Client: A tryptophan on one of the target's strands has the binder's side chains gathered around it, and that is where I'd like to get my bearings. The target is 6-carboxy-5,6,7,8-tetrahydropterin synthase from Pseudobdellovibrionaceae, possibly just one domain.

Target sequence: MIITASIEFSSAHLYENKNWDLKTNLEKFGRCHTPYGHGHNYYLSVNFESSAQKSMSSLYQFQLECQQLLVEVTSELEHHHLNFEVNEFKNKVPTTENIAVYLLNKLKIYPHVKVTSLILKEMNSLWVEIKI

The starting minibinder, 91 residues long: GRRWILPVPHLVDGIPVVLRHDMNSGDFEELRAHIPVAPDEADPSQVFEFRLADEDGENVLEELTVPAGDPAALERAEAFIRRARERALAQ

The two are predicted to dock like this:
């Protein structure tokens, strides 16, 4: 059985590869390479596989647990500047795909749930899909 | 209208990831920032396939195949994305 849980969070980021000179950064990232960054409202949707749940109360409890996991794994990102405040992104560009893999890896710490897919939308026109 | 979607496959720390971009409303510089063809990140043995299609994949407007090792790979991907956007907006 698959349960979908979702959450929104807001974070700021900038796109800079510190191993590249200014010209290379501008060629790759264009206006996304800004000195102070910019913010997005991210939408995270995750599909979790559960053992067979036969009662409405056990299904509801599992959905609450999935939702609470999303709150937990996004808590470090919510209202933060990813480049300056999140250790993962001090040396890794916080692109949509890198943030999605970060979130997936955080969810994998919890062995009692099984993630089957993850979608991270940075904006309505741009999103990442991971299928496991 | 019909949404025209460009899927861009990535490999992030060994995990397959698909970046999707709505060509009708998307921003070219935002999409360009996420193309995995970069000066020091490309695996030269990779081949990138770009396909502009509707959400169902039933109608394909544009295709491009680019070896990651092509020194013009980024420019070719960029030109394809601009053309794909023009075609999507004309629909």
């Amino acid at each position: 059985m698959i349960i979908t849980a979702s959450i929104e969070f807001s974070s700021a980021h900038l796109y800079e590869n510190k191993n590249w000179d200014l010209k290379t950064n501008l060629e790759k990232f264009g206006r996304c390479h800004t000195p102070y960054g910019h913010g997005h409202n991210y939408y995270l949707s995750v599909n979790f596989e559960s053992s067979a749940q036969k009662s409405m109360s056990s299904l509801y409890q599992f959905q609450l647990e999935c939702q609470q996991l999303l709150v937990e794994v996004t808590s470090e990102l919510e209202h933060h500047h990813l480049n300056f405040e999140v250790n993962e992104f001090k040396n890794k560009v916080p692109t949509t795909e890198n943030i999605a893999v970060y979130l997936l890896n955080k969810l994998k710490i919890y062995p009692h749930v099984k993630v089957t897919s993850l979608i991270l939308k940075e904006m309505n026109s741009l999103w990442v899909e991971i299928k496991i | 209208g019909r949404r025209w979607i460009l899927p861009v496959p990535h490999l992030v720390d060994g995990i397959p990831v698909v970046l999707r971009h709505d060509m009708n409303s998307g921003d070219f510089e935002e999409l360009r920032a996420h193309i995995p063809v970069a000066p020091d990140e490309a695996d030269p043995s990779q081949v990138f396939e770009f396909r502009l299609a509707d959400e169902d994949g039933e109608n394909v407007l544009e295709e491009l195949t680019v070896p990651a090792g092509d020194p013009a790979a980024l420019e070719r991907a960029e030109a394809f994305i601009r053309r794909a956007r023009e075609r999507a907006l004309a629909q």

Consultant: That is the target's Trp127. The binder's second strand pairs with the strand carrying it, while the binder's first helix lies across the target's Tyr15, Trp20 and Phe29. Every structure and effect here is a prediction, with no measurements behind it.

Client: What's your verdict on changing the binder's aspartate 27 to glutamate and isoleucine 35 to valine: help, hindrance or neither?

Consultant: A large predicted hindrance, so the start remains the working design. Binder Asp27 forms a salt bridge with target Arg31, and the backbone of binder Ile35 hydrogen-bonds to target Lys28. The variant cannot be placed reliably on the target, so contacts don't reveal which change is responsible.

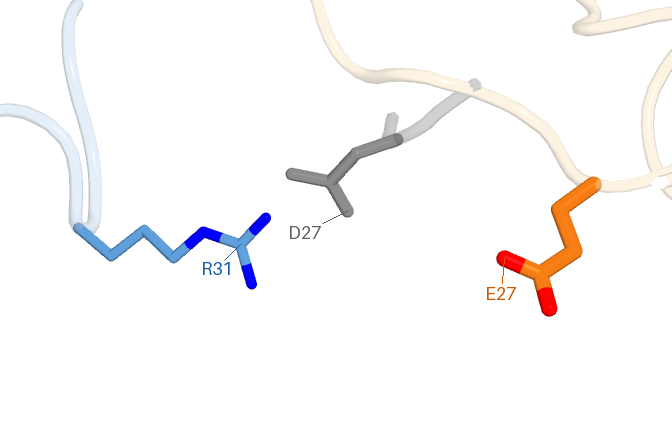
Aspartate 27 to glutamate near target Arg31, overlaid on the earlier pose, with the old side chain gray, the new one orange and the target blue. Only one of the repeated predictions is pictured each time, with dashes for its possible hydrogen bonds; the discussion ignores those that don't recur across predictions.

Client: What are arginine 20 to lysine, proline 36 to valine and serine 45 to aspartate likely to do to binding?

Consultant: Likely enhance it, and all are carried forward. Binder Lys20 keeps arginine's backbone pairing with target Trp127 and salt bridge to Glu129. In the binder's helix, Pro36 only grazes target Lys28, whereas Val36 nestles against Trp20, Lys28 and Phe29. That greasy contact plausibly helps, though this round doesn't isolate it. Binder position 45 stays off the interface.

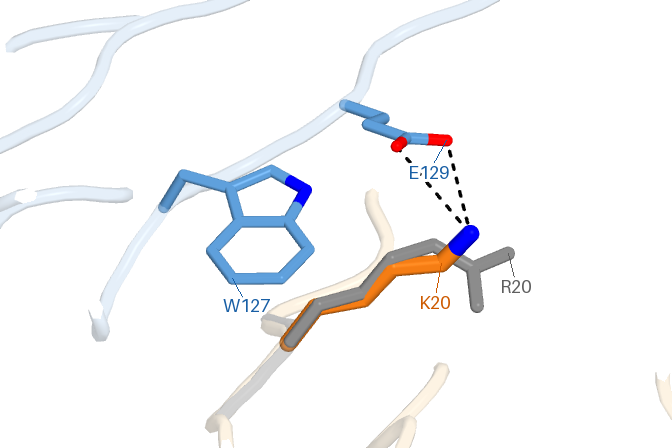
Arginine 20 to lysine, with target Trp127 and Glu129.

Client: Tag the variant with histidine 10 to tyrosine and histidine 34 to asparagine: better, worse or tie.

Consultant: Better, as predicted, and both join the working design. Binder Tyr10 hydrogen-bonds to target Glu97 as histidine does. The smaller Asn34 in the binder's helix keeps hydrogen bonds to target Tyr15 and Thr96 but lets go of Glu97 and Leu126. Binder Glu30 gains hydrogen bonds to target His13 and Tyr15, perhaps because it has more room.

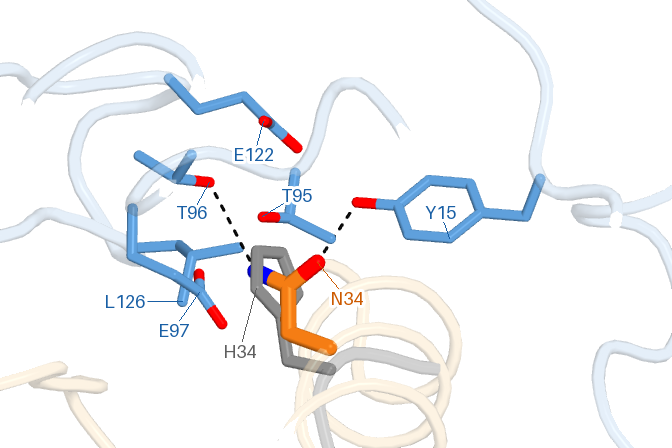
Histidine 34 to asparagine, with target Tyr15, Thr96 and Glu97 among the neighbours.

Client: Describe the change in predicted affinity from valine 37 to alanine with glutamate 62 to aspartate.

Consultant: Predicted affinity rises, so both stay. Binder Val37 touches target Tyr15, Phe29, Val93 and Thr95; alanine retains only Phe29 and Val93. Binder Leu31 now reaches target Leu126, so a smaller side chain may let the helix settle. Binder position 62 has no lasting contact, but its share can't be separated out.

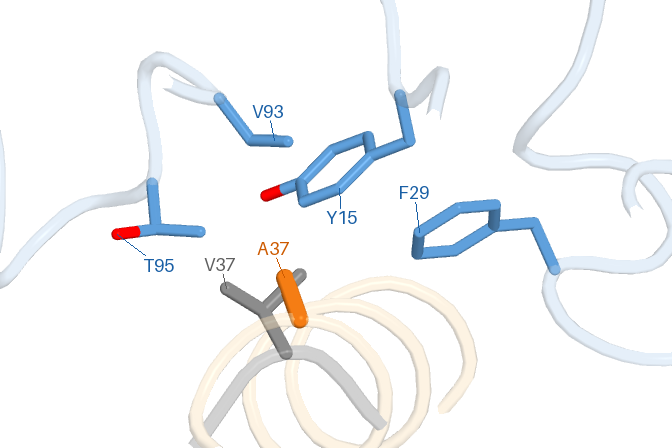
Valine 37 to alanine, with target Tyr15, Phe29, Val93 and Thr95.

Client: So if I introduce isoleucine 5 to methionine, arginine 32 to isoleucine and alanine 33 to methionine, does binding go down?

Consultant: Yes, it is predicted to drop, and none is kept. Binder Met5 still rests on target Trp127, but Ile32 loses arginine's hydrogen bond to the target's Lys28 backbone. Binder Met33 adds target Phe29 to alanine's contacts with Tyr15 and Cys32, while binder Glu30 and Asn34 lose some packing. The extra bulk may displace them.

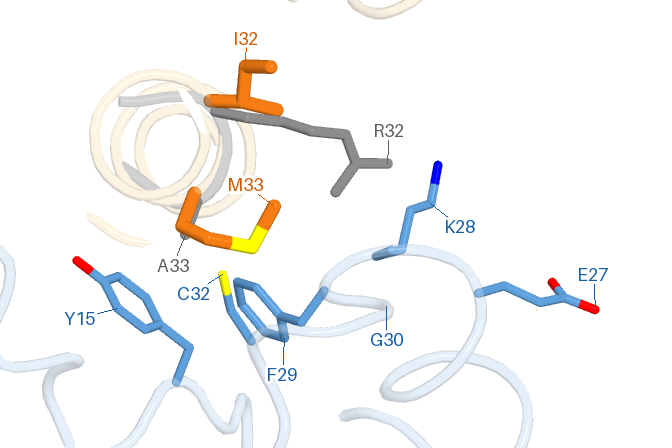
Alanine 33 to methionine and arginine 32 to isoleucine, with target residues including Tyr15, Lys28, Phe29 and Cys32.

Client: Might isoleucine 15 to valine with glutamate 30 to tyrosine be expected to bind more poorly?

Consultant: Yes, much poorer binding is expected, so the working design stands. Binder Glu30 hydrogen-bonds to the target's His13, Tyr15, His38 and His40, a cluster well suited to a carboxylate. Tyrosine leans on Arg31, Cys32, His40 and Met123 there without making those bonds, which is probably the main cost. On the binder's second strand, Val15 also trades target Leu104 for Ile130.

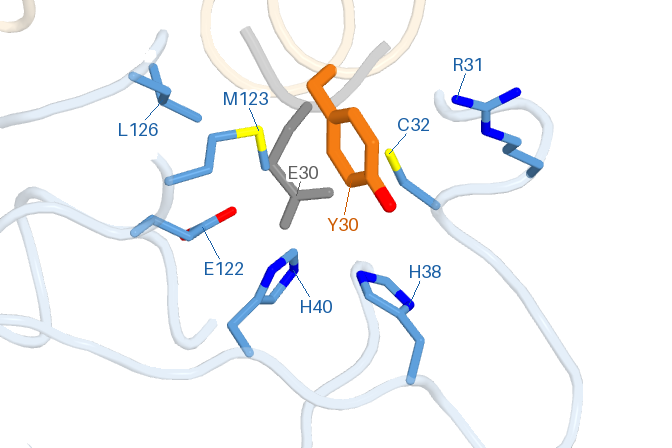
Glutamate 30 to tyrosine, with target residues including Arg31, His38, His40 and Met123.

Client: And your verdict on valine 36 to glycine?

Consultant: A predicted hindrance, and valine stays. Binder Val36 fits against target Trp20, Lys28 and Phe29, which glycine scarcely reaches. This change comes alone, so the position itself matters, presumably through nonpolar packing and perhaps because glycine loosens helices.

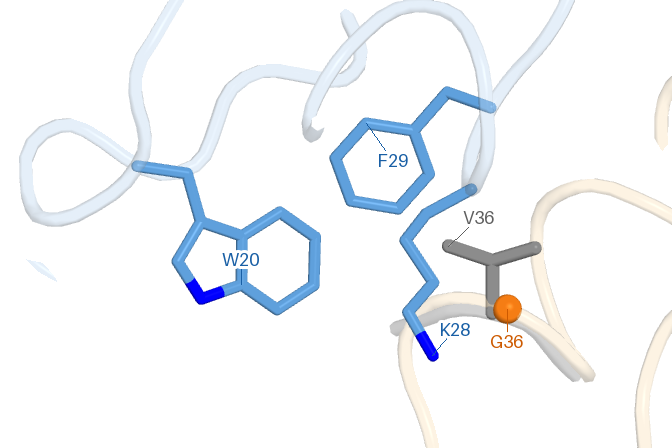
Valine 36 to glycine, with target Trp20, Lys28 and Phe29.

Client: What are aspartate 13 to tyrosine and serine 25 to histidine likely to do?

Consultant: Likely diminish binding, so neither is adopted. Binder Asp13, in a loop, forms a salt bridge with target Lys92; tyrosine merely lies against that lysine. Binder position 25 only brushes target Ser125 either way, making the lost charge pair the likelier cause.

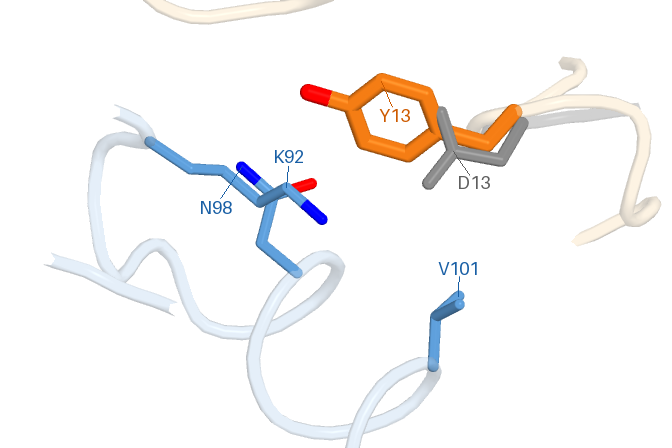
Aspartate 13 to tyrosine, with target Lys92, Asn98 and Val101.

Client: How would you tag proline 39 to leucine?

Consultant: Better in the predictions, and it enters the working design. Neither residue at this binder position holds a contact with the target, so any explanation is indirect. Removing proline may steady the helix: neighbouring binder Asp40 gains packing against target Trp20.

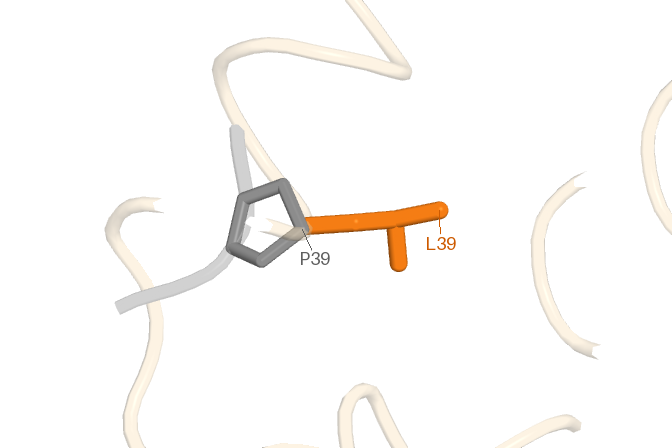
Proline 39 to leucine, with no target residue near enough to draw.

Client: What happens to predicted affinity with tyrosine 10 to histidine, lysine 20 to arginine and arginine 32 to leucine?

Consultant: It holds steady, and the working design is unchanged. Binder His10 still hydrogen-bonds to target Glu97, and binder Arg20 keeps the pairing with Trp127 and the salt bridge to Glu129. Binder Leu32 gives up the bond to the target's Lys28 backbone, which appears dispensable in this combination.

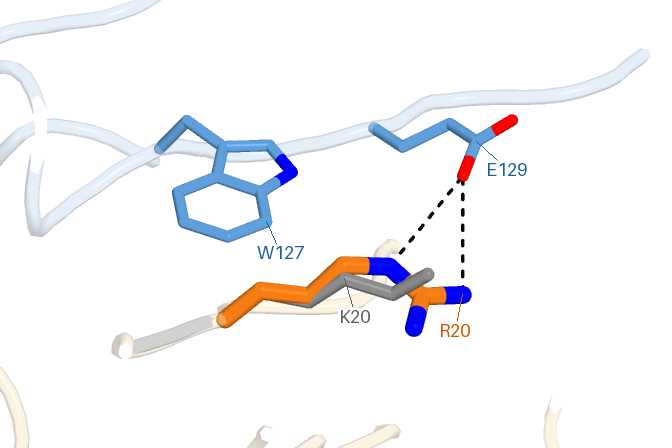
Lysine 20 to arginine, with target Trp127 and Glu129.

Client: If I introduce proline 16 to methionine, lysine 20 to asparagine and alanine 33 to threonine, does binding go down?

Consultant: Yes, the predicted drop is large, and all are left behind. Binder Asn20 loses lysine's pairing with target Trp127 and salt bridge to Glu129, ending up loosely beside Ser125. Binder position 16 shifts from skimming target Ile130 to skimming Trp127 and Glu129, suggesting the strand has slipped. Binder Thr33 adds a hydrogen bond to the target's Phe29 backbone, evidently without compensating.

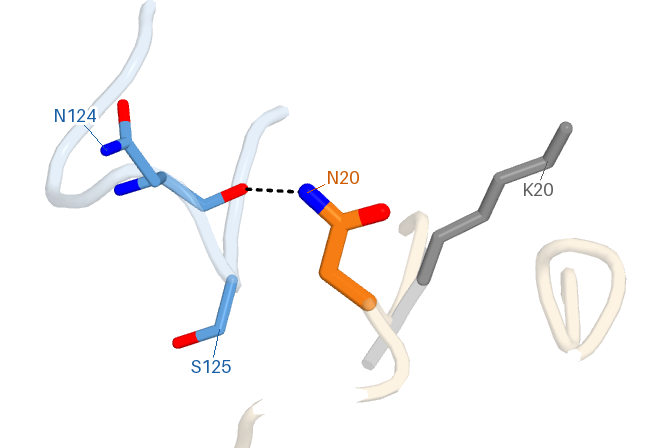
Lysine 20 to asparagine near target Asn124 and Ser125, with the old binder overlaid on the new pose.

Client: Might isoleucine 5 to valine with aspartate 40 to glutamate bind more poorly?

Consultant: No, binding is expected to be similar, and the working design stays put. Binder Val5 still covers target Trp127. Binder Glu40 loses aspartate's hydrogen bond to target Asn17 but remains against Trp20, so preserving the contacts with these tryptophans may be enough.

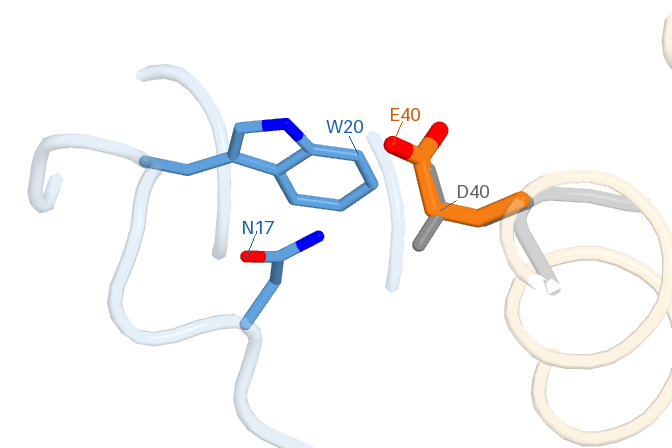
Aspartate 40 to glutamate, with target Asn17 and Trp20.

Client: Is glutamate 29 to asparagine a help, a hindrance or neither?

Consultant: Neither, going by the predictions, so glutamate remains. Binder Glu29 forms a salt bridge with target Arg31, while asparagine hardly meets Arg31 or Cys32. That bridge seems to add little, perhaps because water competes for both charges.

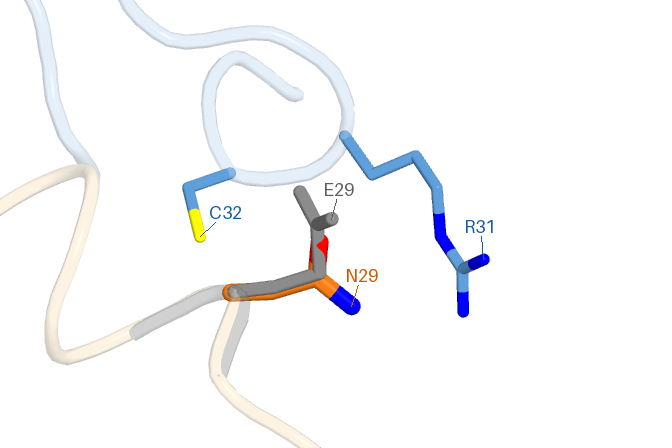
Glutamate 29 to asparagine, with target Arg31 and Cys32.

Client: What's leucine 19 to tyrosine likely to do?

Consultant: Likely diminish binding, so leucine is retained. Both side chains sit against target Leu126 and Val128. With tyrosine, however, binder His21 loses its hold on target Ser125, and binder Leu31 leaves Leu126. The larger ring probably crowds this nonpolar patch and pushes its neighbours away.

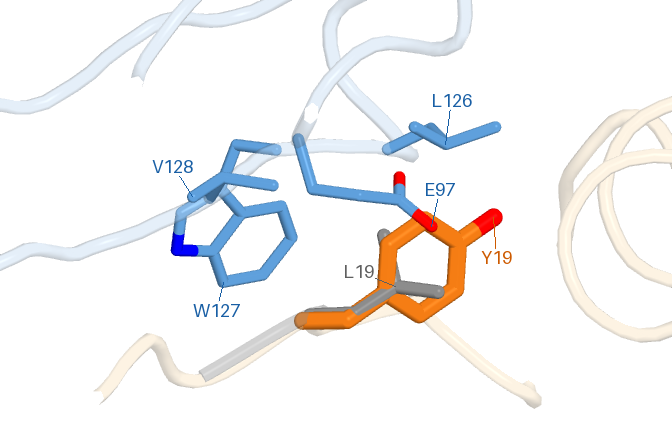
Leucine 19 to tyrosine, with target Glu97, Leu126, Trp127 and Val128.

Client: Give me a tag for valine 17 to lysine with asparagine 34 to glutamate.

Consultant: Worse, by a wide predicted margin, and neither carries forward. Binder Val17 touches target Ile130; lysine moves toward Glu97 and Val128, bringing charge onto a largely greasy surface. Binder Glu34 keeps the bonds to target Tyr15 and Thr96 but sits near the negative Glu97 and Glu122. Either mismatch could be responsible.

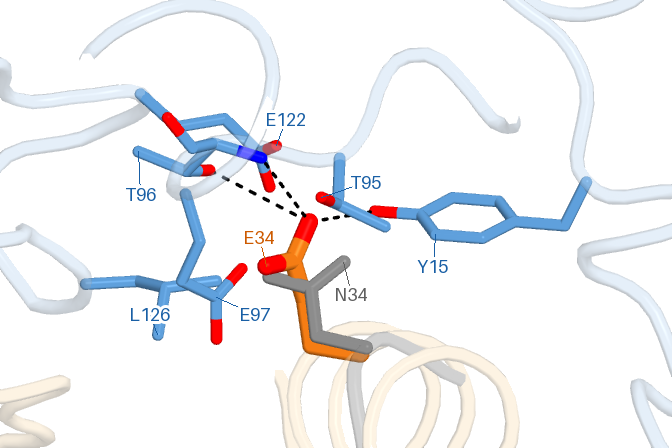
Asparagine 34 to glutamate, with target residues including Tyr15, Thr96, Glu97 and Glu122.

Client: Describe the predicted effect of arginine 32 to leucine with asparagine 34 to histidine.

Consultant: Predicted affinity falls, and the working design holds. Binder Leu32 again forfeits the bond to target Lys28, a loss tolerated earlier, so suspicion falls on His34. It adds contacts with target Glu122 and Leu126, yet binder Leu31 loses Leu126 and binder His21 loses its bond to Ser125. Compact asparagine may simply fit better.

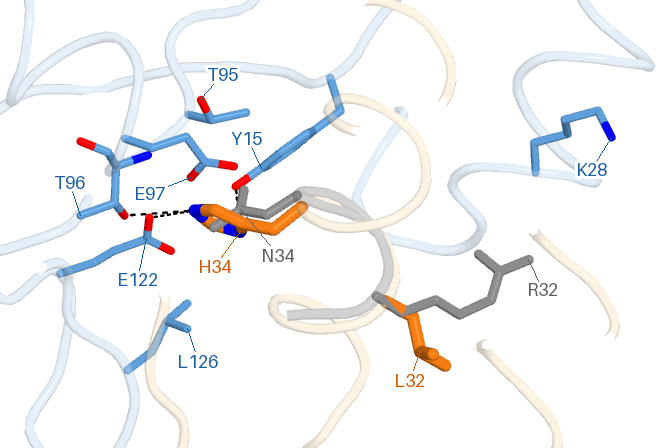
Asparagine 34 to histidine and arginine 32 to leucine, with target residues including Tyr15, Lys28, Thr96 and Glu122.

Client: If I introduce glutamate 41 to tyrosine, does binding go down?

Consultant: No, it is predicted to hold steady, and glutamate stays. Binder Glu41 hydrogen-bonds to target Asn98, whereas tyrosine only glances off Lys92. That bond apparently contributes little.

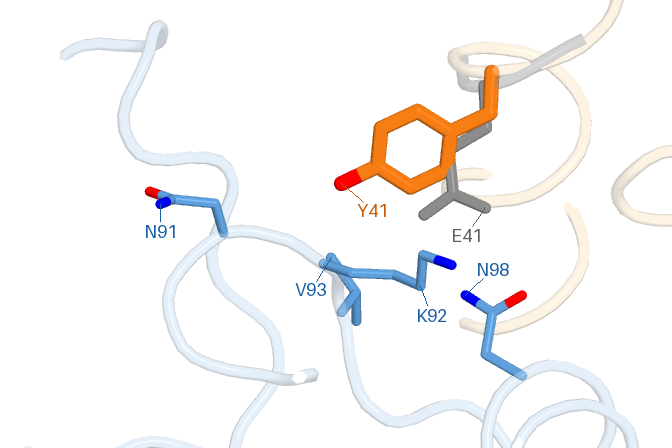
Glutamate 41 to tyrosine, with target Asn91, Lys92, Val93 and Asn98.

Client: Which design comes out best overall?

Consultant: The working design, with Tyr10, Lys20, Asn34, Val36, Ala37, Leu39, Asp45 and Asp62 replacing the starting residues. It is predicted to bind far better than the start, with a confidently modelled interface.

Its sequence: GRRWILPVPYLVDGIPVVLKHDMNSGDFEELRANIVAALDEADPDQVFEFRLADEDGENVLDELTVPAGDPAALERAEAFIRRARERALAQ

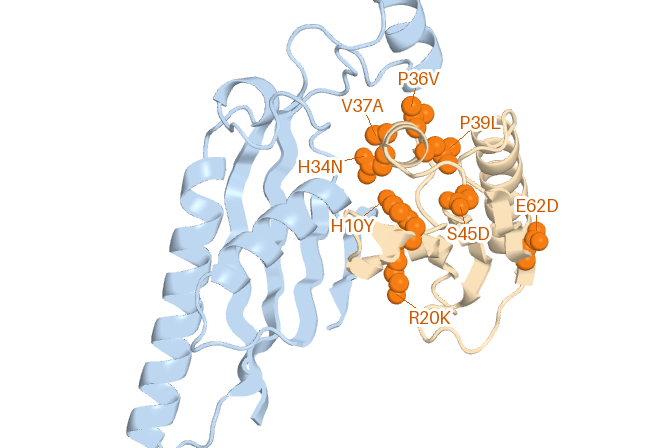
The whole final complex, target pale blue and binder pale orange, with side chains that differ from the start as orange spheres.

Client: So what does this target want from a binder?

Consultant: The predictions favor a strand paired with the target's Ser125, Trp127 and Glu129. On the binder, that means nonpolar residues at 15 and 17, leucine at 19, and lysine or arginine at 20. Nearby, they favor a nonpolar side chain at binder position 5 for target Trp127, a hydrogen-bond donor at 10 for Glu97, and aspartate at 13 for Lys92.

Along the binder's helix, they favor glutamate at 30 for the target's histidine cluster, neutral asparagine at 34 for Tyr15 and Thr96, valine at 36 for Trp20 and Phe29, alanine at 33 and 37, and leucine over proline at 39. Binder positions 29 and 41 look more forgiving.

They argue against an aromatic ring at binder position 19 and glycine at 36. Less certainly, since these changes come in groups, they suggest avoiding charge at 17, acid or bulk at 34, and loss of the charges at 13, 20 and 30.